# Side-chain replacements in a nanobody against a Thermaceae heat-shock protein

The target, a heat-shock protein from Thermaceae: MLEPLDRLETLRKLRELQRRLAELTYQLTGEEVAAWAPPVDVLEEEEAYVLLVDVPGVRPEDLELLEEGSVLTLAGVRHPLPGTYLQEERPYGVFRRTLHLPGPVEEGSAKATLRNGVLEIRLKKAPAKALPL

The starting nanobody, numbered sequentially: QVQLVESGGGSVQAGGSLRLSCAASGSTSGINRMGWYRQAPGKQRELVAAINSSKIELYADFVKGRFTISRDNAKNTVYLQMNSLKPEDTAVYYCKAKEKGLWPGPGGESYWGQGTQVTVSS

This is the structural model for those sequences.
């Protein structure tokens, strides 16, 4: 059984090894392992879909949005404040959330505003494609 | 190595408009996100707007629909149309370009322009 200080040092070493493994995994495969996913609300308006994403403490430069058809992917990283932690409940590190929109959207119509730790994303609805006769 | 050249800054009366341009040159094939930050004297540099290669736009809350970012991918040029300018918009505006980093993460190299002054008089 480790002494309290030895246990804390062992946990720090484990976290560093995990970070290095994530870096090597990215270098070898091009994929990062997400550590958390932000909560998302999806609202429907007459002409748009509106997403509200809780990303408190995420800087704009650490945030990426990808749109592929009706799939929207939010990805990025939240950095911990440096320090000695006595309690650590907030998730940090790489995050990802993939969302399937309820219907088609105009390509390239996504507009996002980051306010008070909430990312608001608006996408214009597109008309349903006509069925072939 | 990427170089960013800003243009379009200047002085304007409150309520006026300006259009900023930023052209990227050099090794630009890896650039994903381009955008604008601003810094007033004694304040921290803050995001104004950004746009990625898929033309997804991101705006700071204070913009409130007054500014529009756009991008010409063929020319590696980003534009910021600024309407309804207020004296509090007075700042040095910096172009930023960011390489696509660790996907889906935010990594990669960042490049900054030298800045262009925007001054809005009452």
């Amino acid at each position: 059984m480790l002494e309290p200080l030895d246990r804390l040092e062992t946990l720090r070493k484990l976290r560093e090894l995990q970070r290095r493994l994530a870096e090597l995994t990215y270098q070898l495969t091009g994929e990062e392992v997400a550590a958390w996913a932000p909560p998302v609300d999806v609202l429907e308006e007459e002409e748009a879909y509106v997403l509200l994403v809780d990303v408190p403490g995420v800087r704009p430069e650490d945030l990426e949005l990808l749109e592929e058809g009706s799939v929207l992917t939010l990805a990025g990283v939240r950095h911990p404040l440096p320090g000695t932690y006595l309690q650590e409940e907030r998730p940090y590190g790489v995050f990802r959330r993939t969302l399937h929109l309820p219907g088609p959207v105009e390509e390239g119509s996504a507009k996002a505003t980051l306010r008070n730790g909430v990312l608001e994303i608006r996408l214009k609805k597109a008309p349903a494609k006509a069925l072939p006769l | 190595q990427v170089q960013l050249v800003e243009s379009g800054g200047g002085s304007v009366q409150a309520g006026g408009s300006l259009r900023l341009s930023c052209a990227a040159s050099g090794s630009t094939s890896g650039i994903n996100r381009m955008g604008w930050y601003r810094q007033a004297p004694g304040k921290q540099r803050e995001l104004v707007a950004a746009i990625n290669s898929s033309k997804i736009e991101l705006y700071a809350d204070f913009v409130k629909g007054r500014f529009t970012i756009s991008r010409d991918n063929a020319k590696n040029t980003v534009y910021l149309q600024m309407n309804s300018l207020k004296p509090e918009d007075t700042a040095v505006y910096y172009c930023k370009a960011k390489e696509k980093g660790l996907w889906p993460g935010p990594g990669g190299e960042s490049y900054w322009g030298q800045g262009t002054q925007v001054t809005v008089s009452s």

All structures and outcomes here are computed predictions, unverified by experiment.

## CDR3 and its partners in CDR1 and CDR2

The first mutant is Pro104Phe+Pro106Leu, in CDR3, where the prolines rest on target Ala75 and Val77, respectively. The pair is predicted to stabilize the complex and becomes the baseline. Phe104 spreads over target Glu32, Val33, Ala75, Val94 and Arg96, while Leu106 meets Gly76. Larger hydrophobic side chains probably cover this surface better, though their contributions cannot be separated.

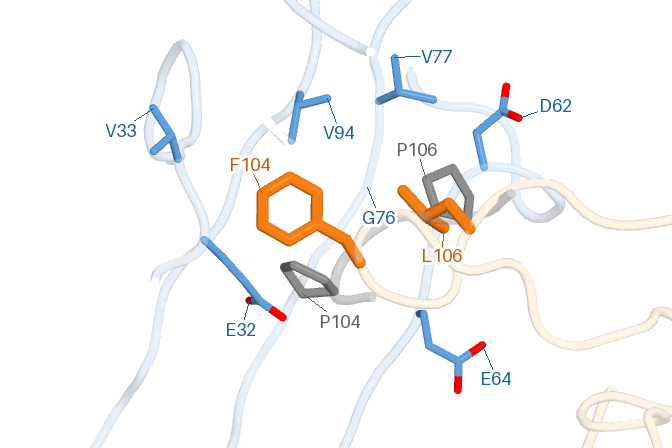
Pro104Phe+Pro106Leu near target Glu32, Val33, Gly76 and Val94, with old side chains gray, new ones orange and target residues blue. In every panel, a dashed line is a polar contact in that particular model; only those that persist from model to model count as bonds in the text.

Arg33Ser+Lys98Arg changes CDR1's Arg33, which hydrogen-bonds to the target backbone at Pro60 and Leu63, and CDR3's Lys98, which has no lasting contact. The predicted verdict is a loss. Arg98 forms a salt bridge with target Glu64, but Ser33 loses touch, and the bridge apparently cannot repay the missing hydrogen bonds.

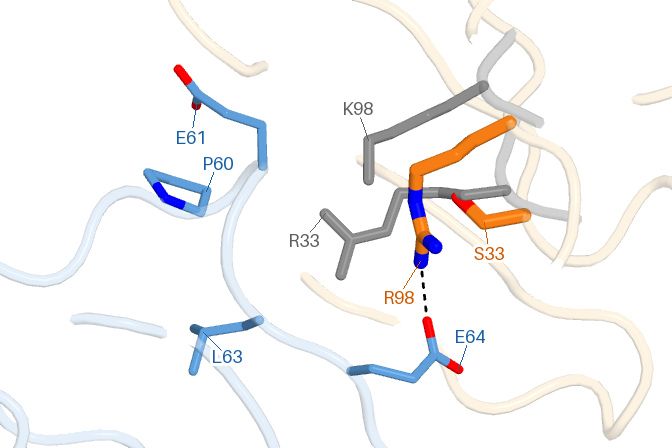
Arg33Ser+Lys98Arg near target Pro60, Leu63 and Glu64.

In Tyr59Trp+Gly107Arg, the CDR2 tyrosine pairs backbone to backbone with target Ala112 and Leu114, and the CDR3 glycine has no stable partner. Predicted affinity comes out higher, so both replacements enter the baseline. Trp59 keeps the pairing, while Arg107 forms salt bridges with target Glu23 and Glu32 and leans on Tyr26. Either replacement could be responsible.

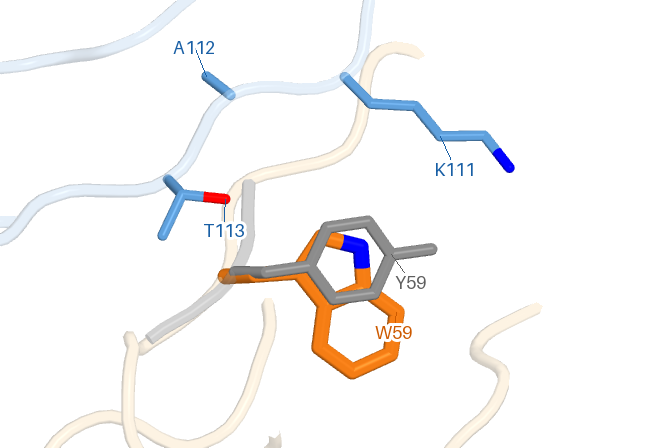
Tyr59Trp near target Lys111, Ala112 and Thr113.

Arg33His+Trp103Tyr alters the backbone-binding arginine and a CDR3 tryptophan lying on target Glu32, Ala75 and Arg96. In the model, this destabilizes the complex. His33 hydrogen-bonds to target Glu64, which binder Asn52 releases, and Tyr103 hydrogen-bonds to target Arg96 but leaves Ala75. These new bonds seem a poor exchange for the old contacts.

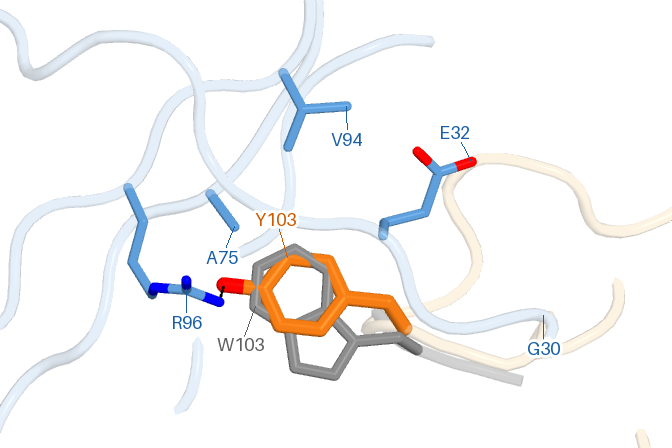
Trp103Tyr near target Glu32, Ala75 and Arg96.

Arg107Gly removes the side chain touching target Glu23, Tyr26 and Glu32. The computed verdict is neutral, and the baseline keeps Arg107. Glycine makes no lasting contact, although binder Trp103 shifts onto target Tyr26. Exposed salt bridges often add little because water competes for the charges. The earlier gain therefore probably comes from Trp59, for reasons its contacts do not reveal.

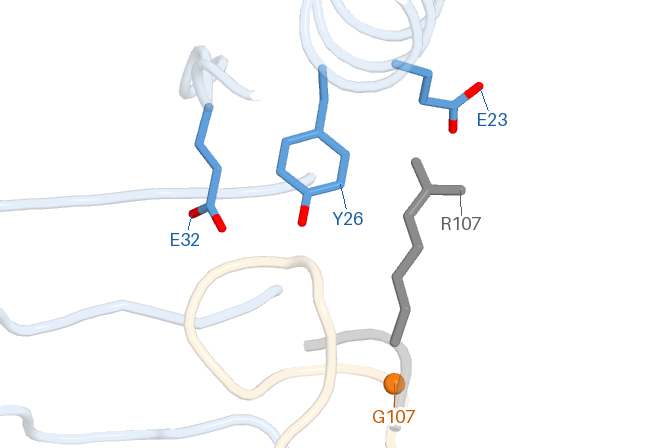
Arg107Gly near target Glu23, Tyr26 and Glu32.

## Around the target's Pro60 to Leu65 segment

Arg33Phe+Leu58Trp replaces the arginine bonded to this segment and a CDR2 leucine nestled against target Pro60 and Ala112. It would seem to leave predicted affinity far lower. Phe33 merely rests on target Glu61, Trp58 meets Leu63 and Ala112, and binder Trp59 loses its bond to target Leu114. Phenylalanine cannot donate arginine's hydrogen bonds, and the bulk at 58 may disturb the neighboring backbone pairing.

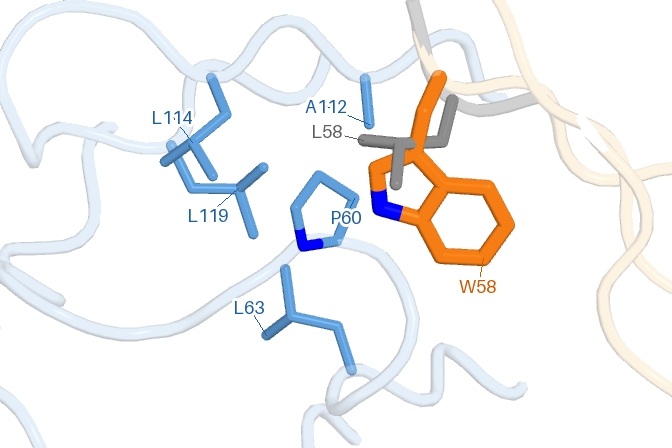
Leu58Trp near target Pro60, Leu63, Ala112 and Leu114.

Arg33Pro+Leu102Val changes the same arginine and a CDR3 leucine touching target Tyr26 and Gly30. The model predicts strong destabilization. Pro33 has no persistent contact, Val102 only grazes the leucine's partners, and binder Asn52 releases target Glu64. Both side chains are probably too short, and proline may also distort CDR1.

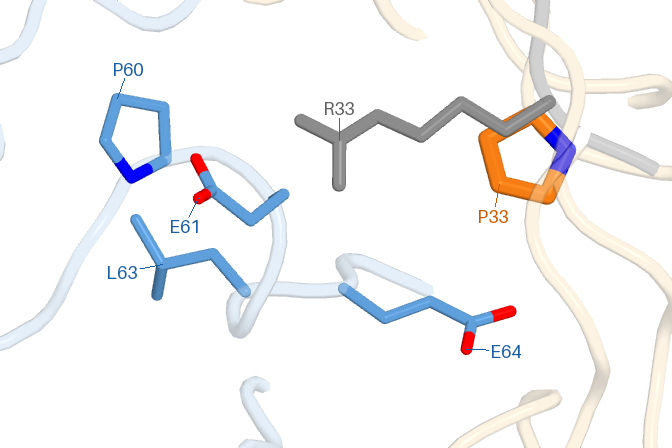
Arg33Pro near target Pro60, Leu63 and Glu64.

In Lys98Leu+Leu106Pro, the lysine now hydrogen-bonds to the backbone of target Glu61, and the leucine lies on target Glu32 and Gly76. The prediction is a loss. Leu98 only brushes Glu61, Pro106 loses contact, and binder residues 102 to 104 each give up some packing. Restoring proline may unsettle the loop, but the missing lysine bond could also matter.

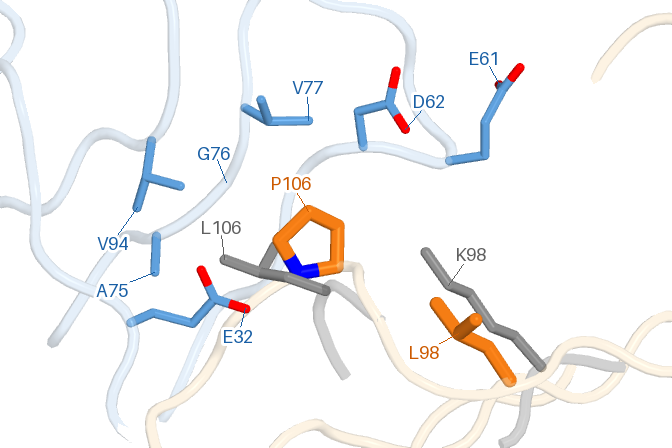
Lys98Leu+Leu106Pro near target Glu32, Glu61 and Gly76.

Asn52Trp replaces a CDR2 asparagine that hydrogen-bonds to target Glu64 and the backbone of Leu65. Predicted affinity rises, making this mutant the baseline. Trp52 retains a bond to Glu64 and packs against both residues, while binder Lys98 gains a salt bridge with Glu64. The indole ring likely suits this strand because it combines a hydrogen-bond donor with a broad nonpolar face.

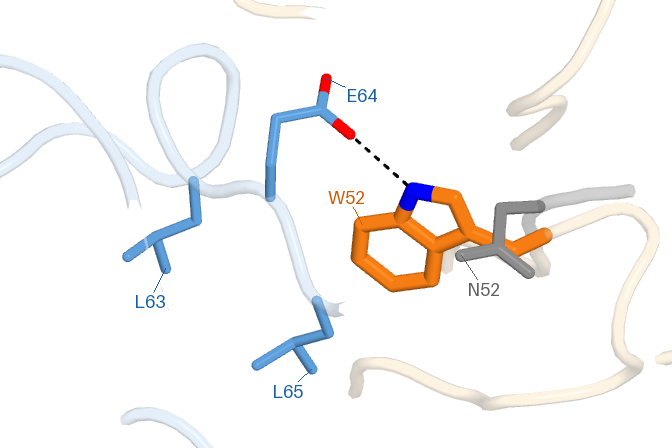
Asn52Trp near target Leu63, Glu64 and Leu65.

## The surface under CDR3 and the strand beside CDR2

Arg33Tyr+Phe104Met changes the arginine holding the target backbone and the ring now covering target Leu66, Thr73, Ala75 and Arg96. The expected result is a less stable complex. Tyr33 hardly reaches target Pro60 and Glu61, and Met104 keeps only Thr73 and Ala75. Lost hydrogen bonds and reduced coverage could each contribute.

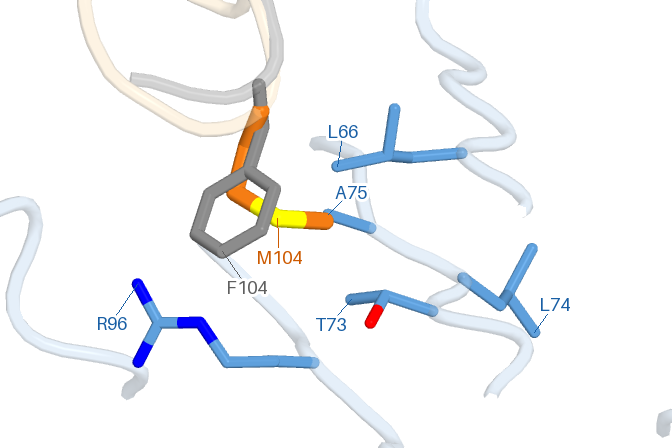
Phe104Met near target Leu66, Thr73, Ala75 and Arg96.

In Trp59Met+Leu106Tyr, the tryptophan pairs with target Ala112 and Leu114, while the leucine touches target Glu32, Glu64, Ala75 and Gly76. The modelled verdict is a loss. Met59 keeps only the Ala112 pairing, and Tyr106 keeps Glu32 but otherwise moves to Val77 and Val94. An aromatic residue at 59 may steady the backbone, and tyrosine may fit leucine's niche poorly.

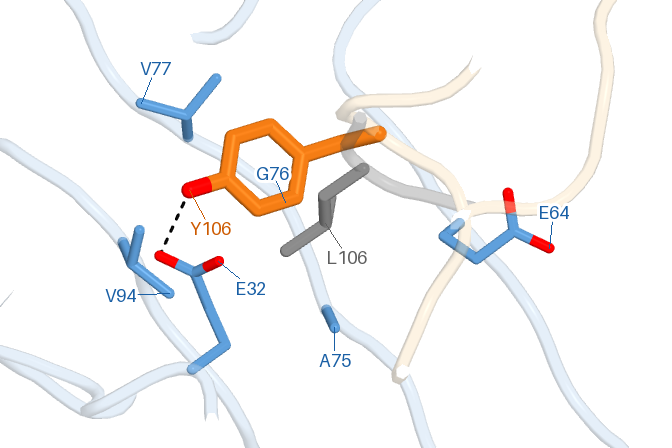
Leu106Tyr near target Glu32, Gly76, Val77 and Val94.

Leu102Ile+Phe104Tyr modifies the leucine on target Tyr26 and the ring spanning target Leu66, Thr73, Ala75 and Arg96. Predicted affinity stays about where it was, and the baseline stands. Ile102 touches target Tyr26 and Gly30, and Tyr104 keeps all the phenylalanine's partners. Similar size and shape probably explain the tolerance.

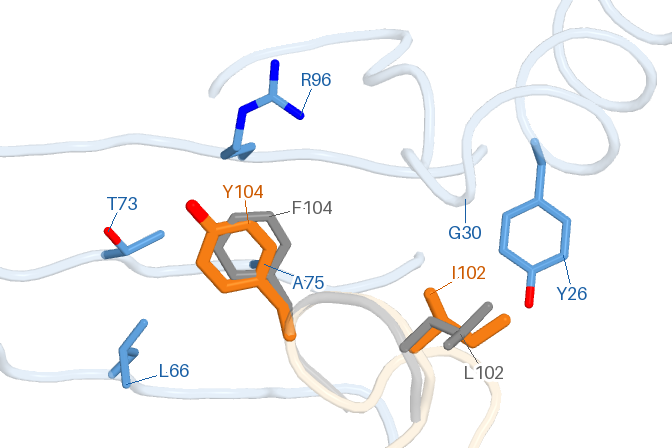
Leu102Ile+Phe104Tyr near target Tyr26, Gly30, Leu66, Ala75 and Arg96.

Lys98Asp+Trp103Lys replaces the lysine bridged to target Glu64 and a tryptophan that now only skims target Gly30 and Glu31. The model leaves the complex about as stable, and neither replacement is kept. Asp98 has no lasting partner, but Lys103 forms a salt bridge with target Glu31, and binder Asn32 and Arg33 gain hydrogen bonds to target Glu64 and Glu61, respectively. Gains and losses may cancel.

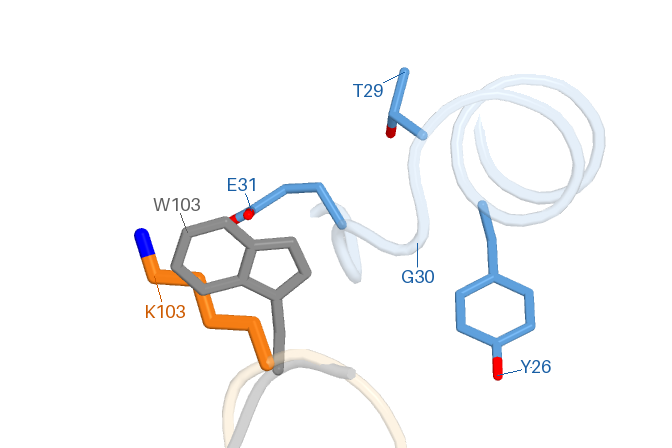
Trp103Lys near target Tyr26, Gly30 and Glu31.

## Hydrogen-bonding sites and the target's acidic rim

Arg33Asn+Trp59Met alters two residues bonded to target backbone, the first at Pro60 and Leu63, the second at Ala112 and Leu114. The computed verdict is a loss. Asn33 makes no enduring contact, and Met59 again drops the Leu114 bond. Binder Lys64 also approaches the like-charged target Arg122. Asparagine probably lacks the reach, though the blame cannot be apportioned.

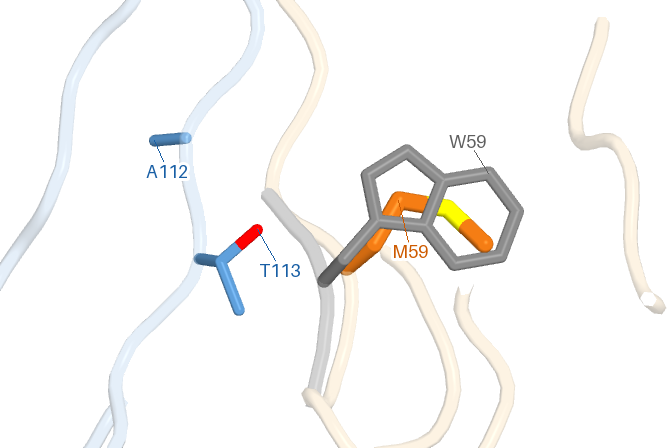
Trp59Met near target Ala112 and Thr113.

Trp52Ile+Trp103Tyr exchanges the tryptophan on target Glu64 and Leu65 and the one skimming target Gly30 and Glu31. It would seem to lower predicted affinity. Ile52 still packs but cannot hydrogen-bond to Glu64, Tyr103 settles on target Gly30, and binder Leu102 leaves target Tyr26. New polar contacts from binder Arg33, Ser53 and Lys55 apparently fail to compensate.

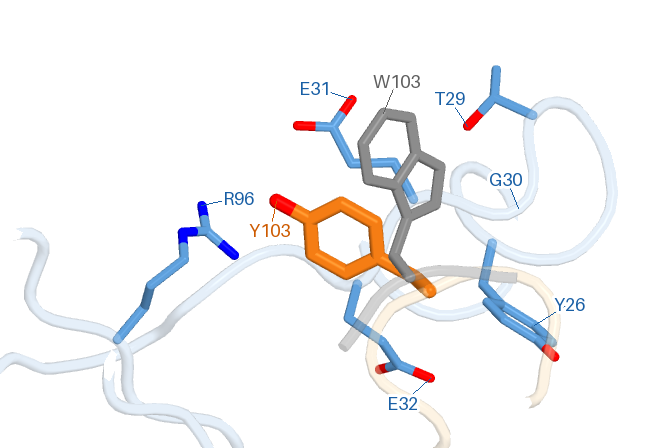
Trp103Tyr near target Tyr26, Gly30 and Glu31.

In Glu57Phe+Arg107Leu, the CDR2 glutamate pairs with the backbone of target Ala110 and Ala112 and lies against Lys111, while the arginine bridges target Glu23 and Glu32. The pair is predicted to destabilize the complex greatly. Phe57 keeps the glutamate's contacts, Leu107 scarcely meets Glu23, and binder Trp59 loses its bond to target Leu114. Because glycine is tolerated at 107 in an earlier baseline, suspicion falls on removing the negative charge beside Lys111. However, leucine among acidic residues could carry its own penalty.

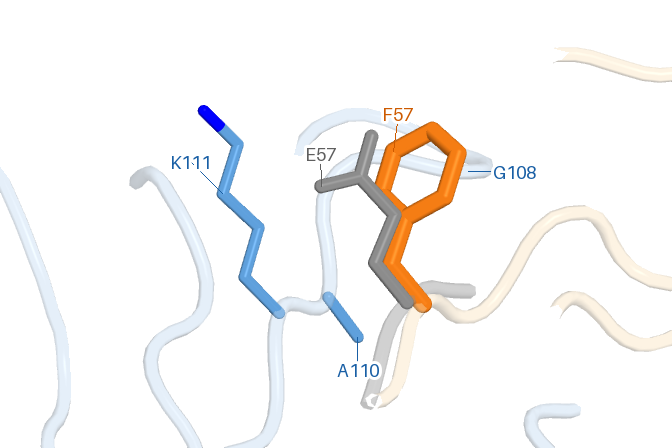
Glu57Phe near target Gly108, Ala110 and Lys111.

## The interface as a whole

The best design carries Asn52Trp+Tyr59Trp+Pro104Phe+Pro106Leu+Gly107Arg. It is predicted to bind far better than the starting nanobody, with a confidently modelled interface.

Its sequence is: QVQLVESGGGSVQAGGSLRLSCAASGSTSGINRMGWYRQAPGKQRELVAAIWSSKIELWADFVKGRFTISRDNAKNTVYLQMNSLKPEDTAVYYCKAKEKGLWFGLRGESYWGQGTQVTVSS

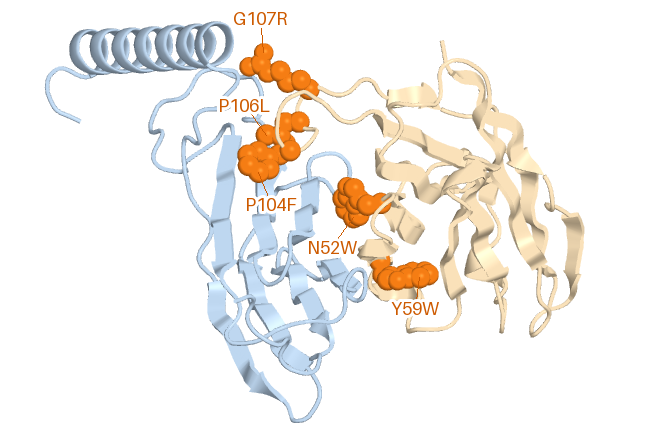
The whole final complex, with the target pale blue, the binder pale orange and side chains that differ from the start as orange spheres.

The predictions favor a binder whose CDR2 pairs with the target backbone from Ala110 to Leu114, using Glu57 beside target Lys111, a compact Leu58 and an aromatic residue at 59, preferably tryptophan. Framework Leu47 and Asp61, never varied, meet target Pro60 and Arg115.

Along target Pro60 to Leu65, the model prefers Arg33 as a long hydrogen-bond donor and Trp52 as a ring that both packs and bonds. Every mutant lacking Arg33 fares worse, though each carries a second replacement.

In CDR3, it favors leucine or isoleucine at 102 against target Tyr26, phenylalanine or tyrosine at 104 over target Ala75 and its neighbors, and leucine at 106. The salt bridges from Lys98 and Arg107 appear less important.

The predictions discourage shortening Arg33 or making it aromatic, crowding position 58, restoring proline at 106, and combining hydrophobic replacements at 57 and 107. These warnings rest on paired replacements, so each individual penalty remains an inference.